# Designing a minibinder against a BFN domain-containing protein from Katanobacteria

Target sequence: MLTEVIIKAIAPIPSTDANLYSLYLITQNRHLALPIEISANAAKSLMLAVQKEQTPRPHVHDTMRRMAAMLNGKIKCAIINFYAEGIFYSLLRVERNSEVYDLDSKLTDALGVAVRCGAPIYIESNILEEHGIILGDI

Starting binder sequence: GPIMKLLIPPQIDDPDLPKFIVLEATTDEGMLAKLEEAHAEFKRILARFEAKGLGTKKNQENVADATFIAAFRKFQIGLFREGIAKQ

Predicted structure:
Amino acid sequence: MLTEVIIKAIAPIPSTDANLYSLYLITQNRHLALPIEISANAAKSLMLAVQKEQTPRPHVHDTMRRMAAMLNGKIKCAIINFYAEGIFYSLLRVERNSEVYDLDSKLTDALGVAVRCGAPIYIESNILEEHGIILGDI
Amino acid sequence: GPIMKLLIPPQIDDPDLPKFIVLEATTDEGMLAKLEEAHAEFKRILARFEAKGLGTKKNQENVADATFIAAFRKFQIGLFREGIAKQ
């Protein structure tokens, strides 16, 4: 069962030599937050996307969006469909000529393209239930 | 050190305003200070909404979202305090 999520926050992880960030996805009902560790480069890319920041040179995810559009494909959504051994697996769903194609994609690439297209992000509910956190009161 | 950015949800969800508040710092201690300042400002805004009552649908929606926003900022403050203490 798929549940829609949005990017709610992107934060550096303190006191790490790996220069890692946490991506926080939240459901529409705001009960669960899913933290996902991502690289600094992936975080910077997603920050550009969610802020709709203009850059002097196109981002590779913009090129991917434009290439799909040039070939009459529509980016329908990103789907976080599987988790194993610390890795979140993702699909980028494309529609072309009334056919649907699910492209295996690195998580941050699928999200980066989806955000730039204004496409929704979905996750399998069992992943959210197993790995989501409930934030406490103030 | 290099500039770190932290994007958090704004205290007021207005279509004419940015979708995120951006905090910038070069150290974990600097980021903690920015988070603490943002959280204190948010609490002042929330107190003003509560003092005015929940008489409008917009104010009711803002207060409901505010519990999550405050909890998230407190969570981030805790992570930074814990991380700094381990150094």

All structures and substitution effects described here come from computation, not measurement.

## Trial 1: Asp28Leu and Phe75Tyr

Once Asp28Leu and Phe75Tyr are in the binder, predicted affinity is about unchanged. In the first helix, Leu28 still touches target Pro14 but cannot make aspartate's hydrogen bonds to target Ser15. In the second helix, Tyr75 keeps phenylalanine's contacts with target Tyr24, Ile133 and Leu135. Either both substitutions matter little or their effects cancel. The starting design remains the current lead.

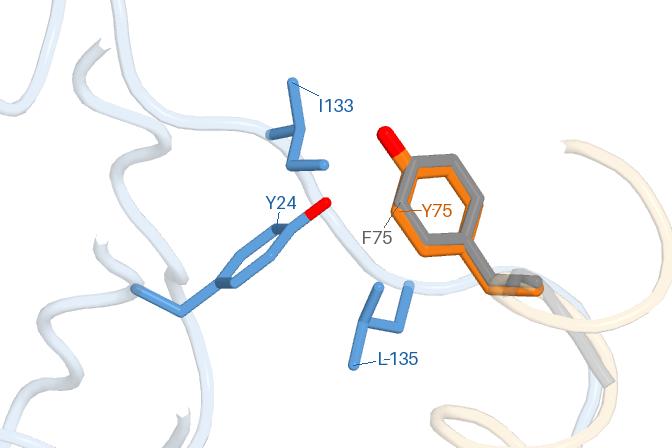
Phe75Tyr beside target Tyr24, Ile133 and Leu135, with the old side chain gray, the new one orange and target residues blue. Dashes in these pictures mark polar contacts in a single prediction; the description keeps to bonds found in a majority of the models.

## Trial 2: Ile8Glu and Ala70Phe

The predicted consequence of Ile8Glu and Ala70Phe is roughly preserved binding. Position 8, in the binder's first strand, only grazes target Lys8 and Ala9 with either side chain. Position 70, in the second helix, makes no lasting target contact before or after. Such peripheral placement probably explains the tolerance, and neither substitution is kept.

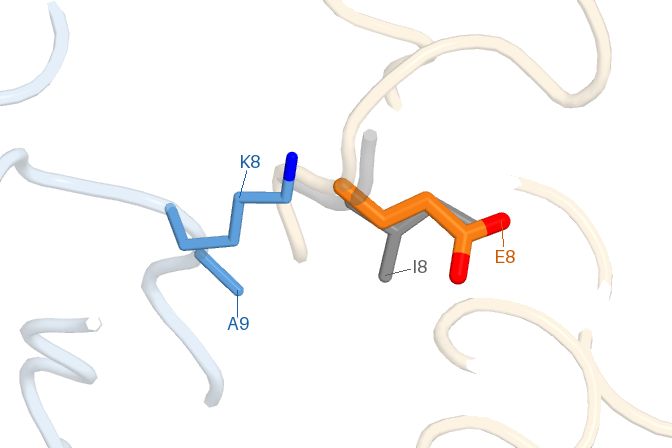
Ile8Glu beside target Lys8 and Ala9.

## Trial 3: Phe75Trp and Gln76Phe

The modelled affinity conferred by Phe75Trp and Gln76Phe falls far below that of the current lead. Trp75 touches the same target residues as before, while Phe76 trades a hydrogen bond to target Tyr24 for packing against that residue and Ala11. The binder shifts, and its Ala71 leaves target Leu135. Two larger neighbouring side chains may be too much for this surface.

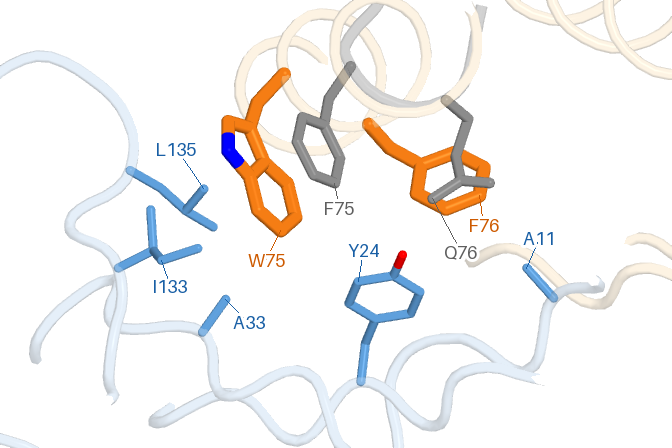
Phe75Trp and Gln76Phe with target Ala11, Tyr24, Ala33, Ile133 and Leu135.

## Trial 4: Leu6Phe and Asp65Tyr

With Leu6Phe and Asp65Tyr in place, affinity is expected to stay about the same. In the first strand, Phe6 retains contact with target Ala11 and Pro12 and adds Ile10. In the second helix, Tyr65 rests against target Arg30, which aspartate only brushed. Hydrogen bonds to target Ser15 and Tyr24 are lost elsewhere, perhaps offsetting the added packing. The current lead stands.

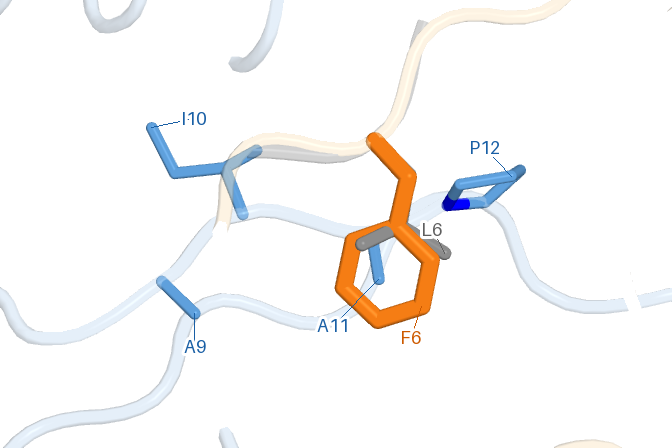
Leu6Phe beside target Ala9, Ile10, Ala11 and Pro12.

## Trial 5: Leu7Ala and Leu79Tyr

Leu7Ala and Leu79Tyr greatly weaken predicted binding, leaving no reliable bound arrangement. In the current lead, Leu7 pairs its backbone with target Ile10 and lays its side chain against target Met47 and Gln51, whereas Leu79 scarcely reaches the target. Shortening Leu7 plausibly removes a hydrophobic anchor, although the added bulk at position 79 may also contribute.

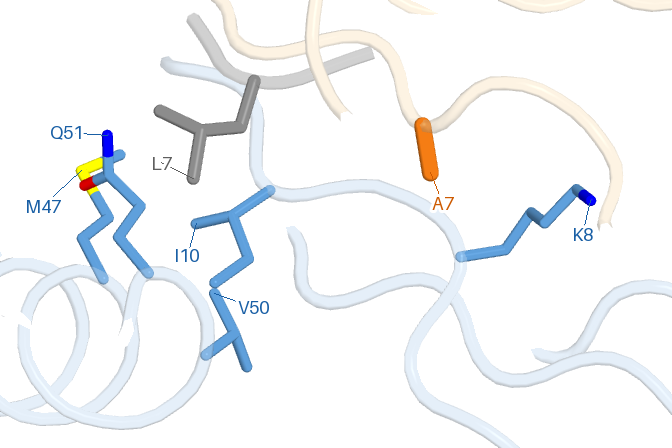
Leu7Ala laid onto the earlier design's pose, with target Lys8, Ile10, Met47, Val50 and Gln51.

## Trial 6: Lys5Gly and Val22Lys

The predicted affinity with Lys5Gly and Val22Lys trails the current lead's by a wide margin, and the binder's placement becomes uncertain. Glycine removes the side chain that lay against target Met47 and may loosen the first strand. Val22, in the second strand, only skims target Gln51, but lysine there could disturb the binder's own packing. The two effects cannot be separated.

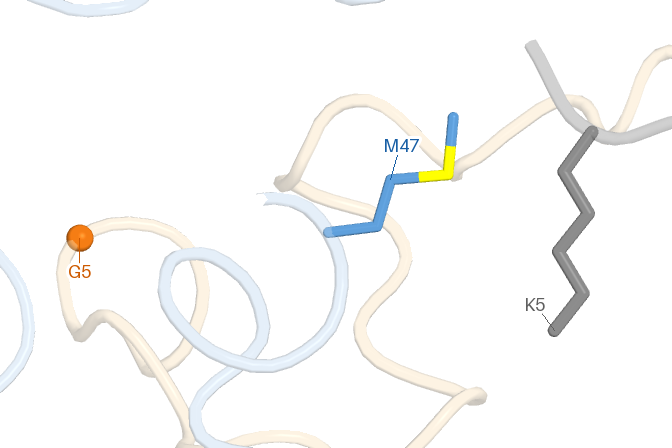
Lys5Gly laid onto the earlier design's pose, beside target Met47.

## Trial 7: Phe72Ala and Gly83Arg

Once Phe72Ala and Gly83Arg enter the second helix, predicted affinity is lower. Phe72 spans target Ala9, Tyr24 and Leu135, but alanine reaches only Tyr24. Arg83 hydrogen-bonds to target Ser15 and forms a salt bridge with target Asp17. The binder moves, and its Lys5 and Leu6 lose their packing. The new polar contacts apparently cannot make up for these hydrophobic losses.

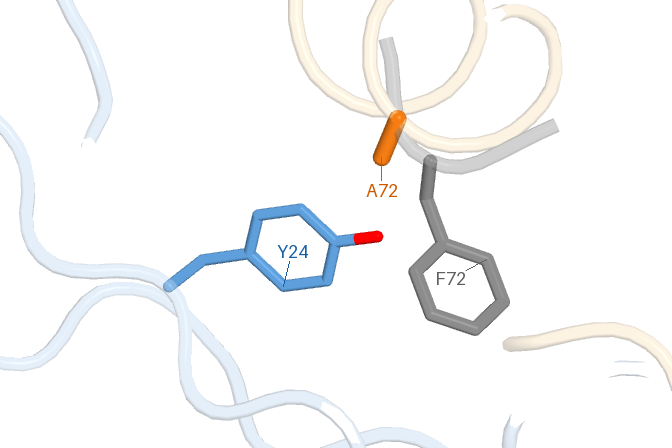
Phe72Ala beside target Tyr24, with the old binder laid onto the new pose.

## Trial 8: Ile8Tyr and Phe68Gln

The computed consequence of Ile8Tyr and Phe68Gln is much weaker binding, with no dependable model of the complex. Phe68, in the second helix, lies against target Lys8, Ile26 and Leu135, a largely nonpolar surface that glutamine should suit less well. Position 8 accepted glutamate in trial 2, but that does not show it has room for a tyrosine ring.

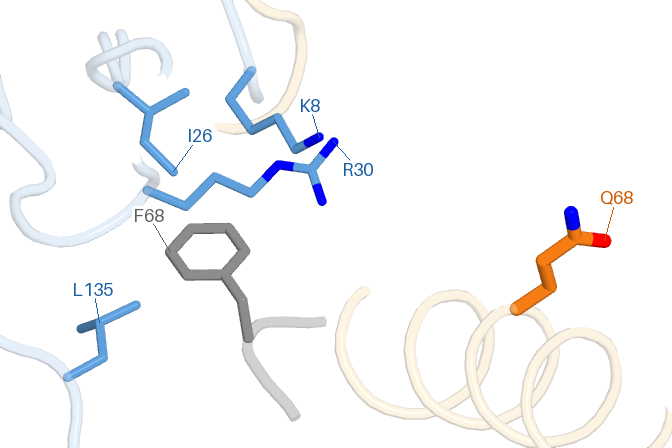
Phe68Gln laid onto the earlier design's pose, with target Lys8, Ile26, Arg30 and Leu135.

## Trial 9: Phe68Lys and Phe75Thr

The affinity predicted for Phe68Lys and Phe75Thr trails that of the current lead. Lys68 gives up the ring's packing and merely brushes target His31. Thr75 makes no lasting contact where phenylalanine met target Tyr24, Ile133 and Leu135. Both rings covered Leu135, suggesting that this part of the target favors large hydrophobic partners.

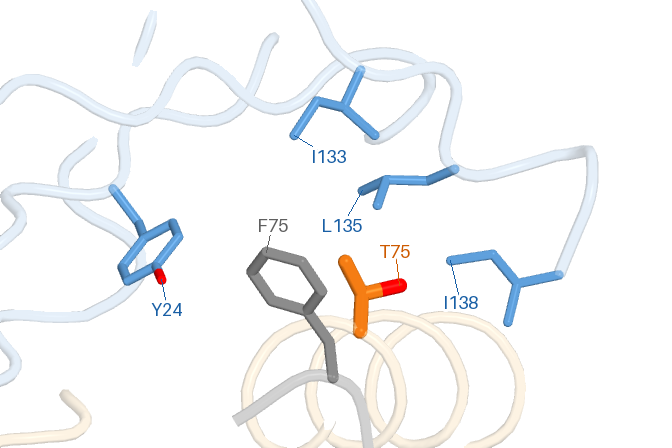
Phe75Thr with target Tyr24, Ile133, Leu135 and Ile138.

## Trial 10: Phe20Leu and Ala71Leu

With Phe20Leu and Ala71Leu in the sequence, predicted affinity is far lower and no convincing docked position emerges. Phe20, in the second strand, contacts target Ile7, Lys8 and Val50, and leucine offers less surface. Ala71, in the second helix, already touches target Leu135, so a larger side chain may push the helix away. Either could be responsible.

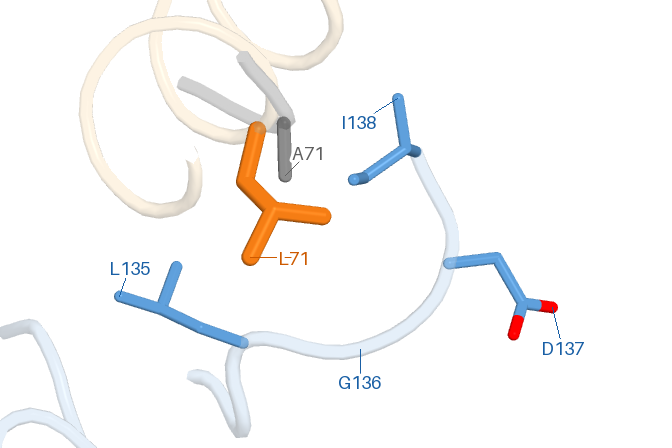
Ala71Leu beside target Leu135, Gly136, Asp137 and Ile138.

## Trial 11: Lys5Asn and Phe80Trp

Lys5Asn and Phe80Trp result in weaker modelled binding. Asn5 loses target Met47, and the first strand slips by one residue: binder Leu6 replaces Leu7 in pairing with target Ile10. In the second helix, Trp80 touches target Pro12 as well as Pro14. Together with trial 6, this suggests that lysine's long side chain helps hold the strand in register, though neither trial isolates it.

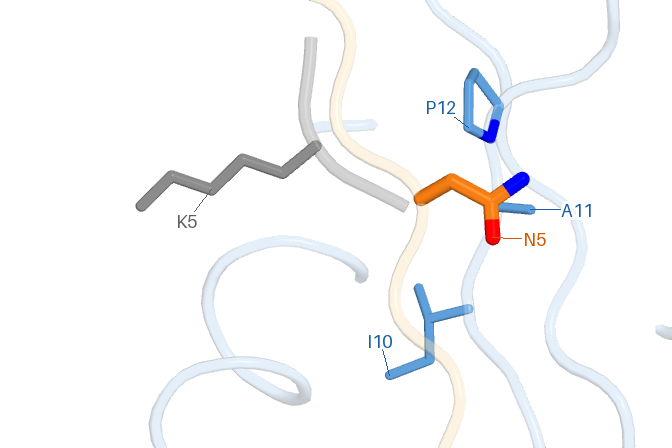
Lys5Asn beside target Ile10, Ala11 and Pro12, with the old binder laid onto the new pose.

## Trial 12: Ile8Tyr and Leu79Gly

The computed affinity with Ile8Tyr and Leu79Gly lies far below the current lead's, and the binder has no well-defined placement. Both original residues only skim the target, so lost contacts explain little. Glycine may destabilize the second helix. Tyr8 also appeared in trial 8, raising the possibility that its ring is poorly accommodated.

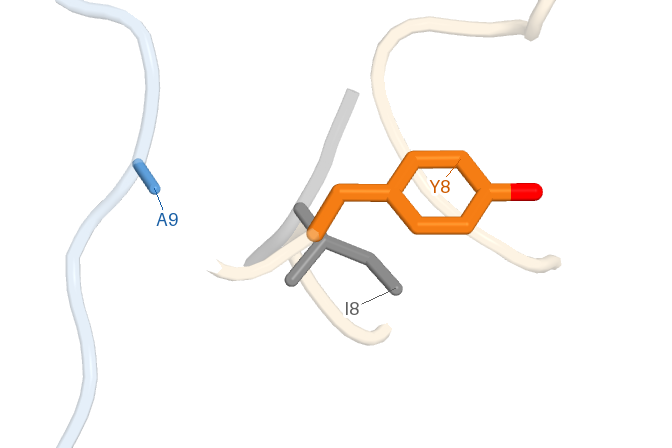
Ile8Tyr beside target Ala9.

## Trial 13: Pro9Val and Phe75Tyr

Once Pro9Val and Phe75Tyr are in the sequence, predicted affinity is much higher. Pro9, in the first strand, simply rests against target Lys8. Valine has the backbone NH that proline lacks and hydrogen-bonds to the backbone of that lysine, extending the pairing between the two proteins' strands. Binder Leu7 also reaches target Val50.

Tyr75 keeps the same partners as phenylalanine and brought no net gain alongside Leu28 in trial 1. Val9 is therefore the likelier cause, though it is not tested alone. Both substitutions are carried forward in the new current lead.

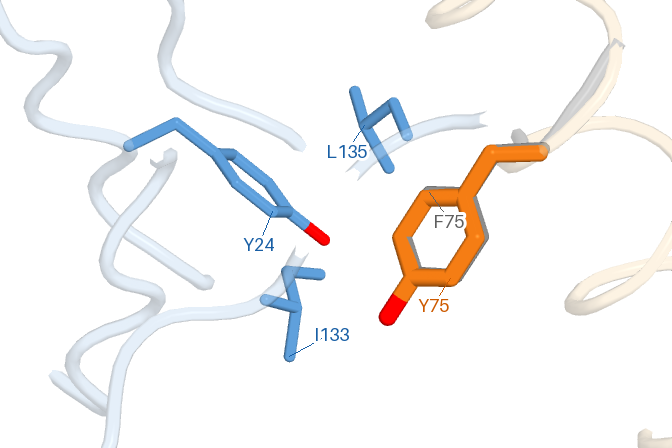
Phe75Tyr beside target Tyr24, Ile133 and Leu135.

## Trial 14: Asp28Thr and Ile69Arg

The expected consequence of Asp28Thr and Ile69Arg is weakened binding. Thr28 loses the hydrogen bond to the backbone of target Ser15 and only grazes target Pro14. Leu28 also lacked that bond in trial 1 but kept its packing, so the bond alone may not explain the decline. Arg69, in the second helix, brings a positive charge near target Lys8, which could be unfavorable.

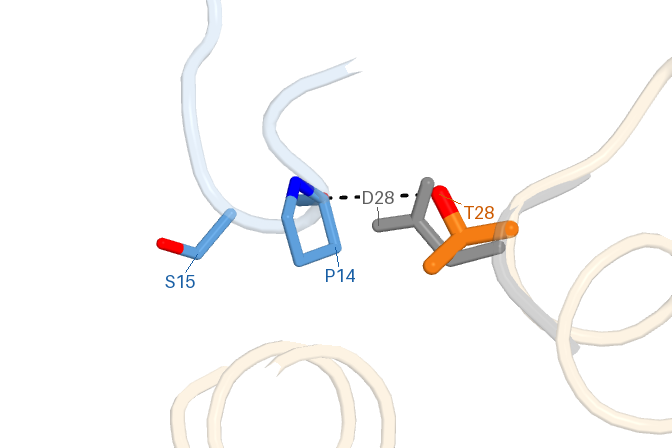
Asp28Thr beside target Pro14 and Ser15.

## Trial 15: Met4Ile and Leu46Gln

The predicted affinity conferred by Met4Ile and Leu46Gln roughly equals that of the current lead. In the first strand, isoleucine covers target Pro12 as methionine did, suggesting that either hydrophobic side chain serves. Position 46, in the first helix, stays clear of the target. Neither substitution is retained.

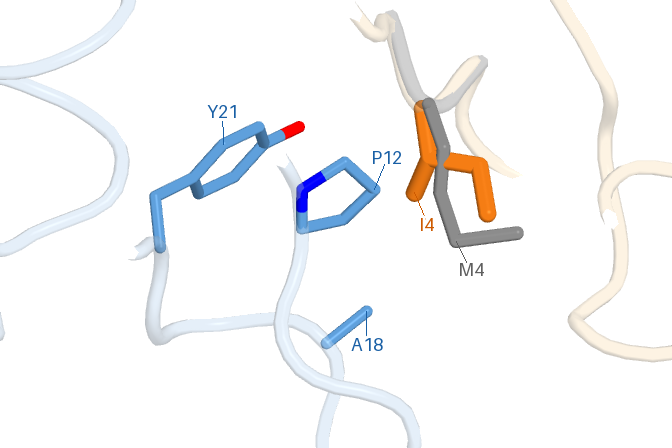
Met4Ile with target Pro12, Ala18 and Tyr21.

## Trial 16: Asp65Glu and Gln87Met

With Asp65Glu and Gln87Met, modelled affinity is essentially unchanged. In the current lead, Asp65 forms salt bridges with target Lys8 and Arg30, and glutamate preserves both the charge and those interactions. At the binder's C-terminus, Met87 loses glutamine's contact with target Thr16 at little apparent cost. The current lead stands.

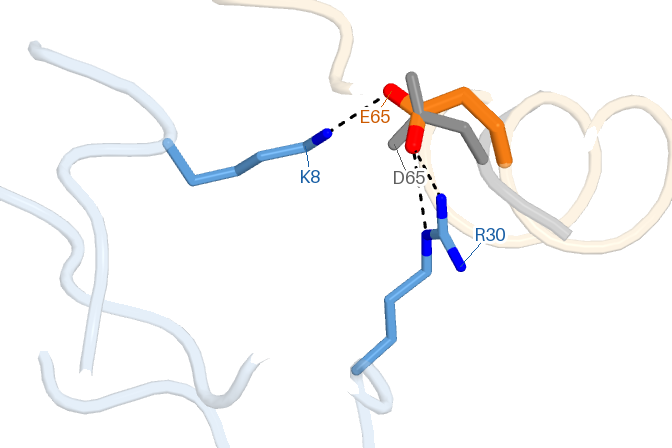
Asp65Glu beside target Lys8 and Arg30.

## Trial 17: Pro10Asn and Phe42Gln

The predicted consequence of Pro10Asn and Phe42Gln is strengthened binding. Pro10, in the loop after the first strand, only brushes target Lys8, and Asn10 makes no lasting contact. Position 42, in the first helix, is away from the target in both designs. Elsewhere, binder Lys74 gains packing against target Ile138, and binder Gln87 regains a hydrogen bond to target Ser15.

The substituted residues' contacts do not explain the gain, which may reflect a more relaxed loop or altered packing within the binder. This variant becomes the current lead.

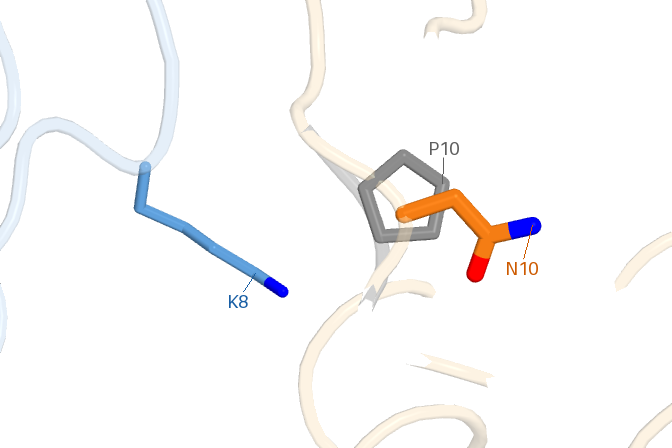
Pro10Asn beside target Lys8.

## Trial 18: Phe20Leu and Phe68Asp

The computed affinity with Phe20Leu and Phe68Asp trails that of the current lead. Leu20 keeps contact with target Val50 and Gln51. Asp68 forms a salt bridge with target Arg30 but gives up packing against target Lys8, Ile26, Ala33 and Leu135, while binder Glu61 loses its own bridge to Arg30. The missing ring at position 68 is the likelier cause, consistent with trials 8 and 9.

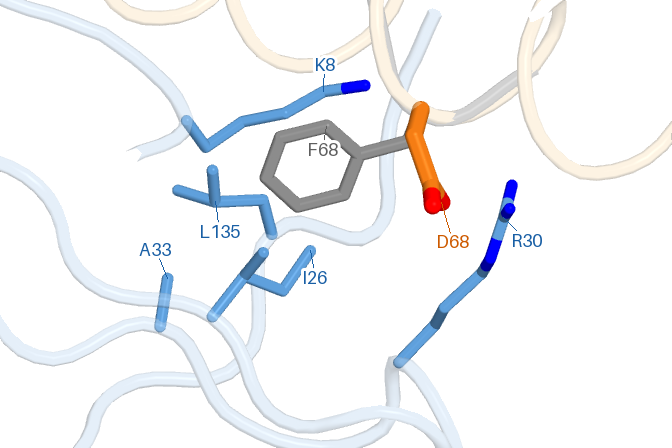
Phe68Asp with target Lys8, Ile26, Arg30, Ala33 and Leu135.

## What the predictions favor

The best design is that of trial 17, which carries Pro9Val, Pro10Asn, Phe42Gln and Phe75Tyr. Its interface is modelled with confidence, and its predicted binding is far stronger than that of the starting design.

Final binder sequence: GPIMKLLIVNQIDDPDLPKFIVLEATTDEGMLAKLEEAHAEQKRILARFEAKGLGTKKNQENVADATFIAAFRKYQIGLFREGIAKQ

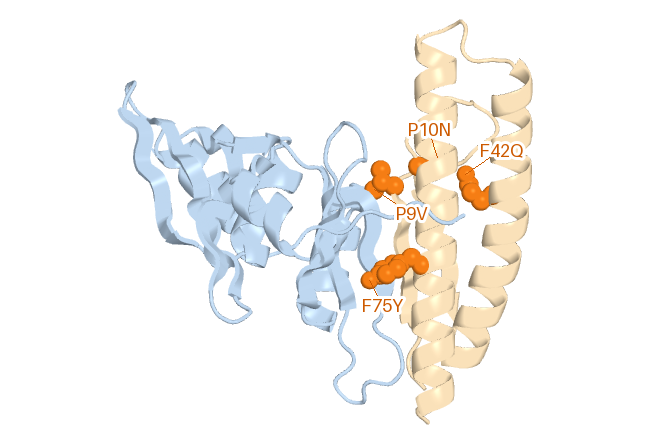
The final complex, with the target pale blue, the binder pale orange and the side chains that differ from the start as orange spheres.

The predictions favor a binder strand that pairs with the target's backbone, through Leu7 at target Ile10 and through Val9, in place of proline, at target Lys8. Hydrophobic side chains at binder positions 4 and 6 cover target Pro12, while Lys5, Leu7 and Phe20 lie against the target helix bearing Met47, Val50 and Gln51.

On the binder's second helix, they favor aromatic rings at positions 68, 72 and 75 over the patch formed by target Tyr24, Ile26, Ile133 and Leu135, with a small residue at 71 and glutamine at 76. Around this core, either acidic residue at binder position 65 complements target Lys8 and Arg30, and binder Asp28 meets target Pro14 and Ser15.

Because substitutions come in pairs, individual warnings are inferences. The predictions argue against shortening binder residues 5 or 7, placing tyrosine at 8, replacing Leu79 with glycine or tyrosine, and crowding positions 71, 75 and 76. They most consistently disfavor replacing the second helix's central rings with small or polar residues, even when the variant gains a salt bridge.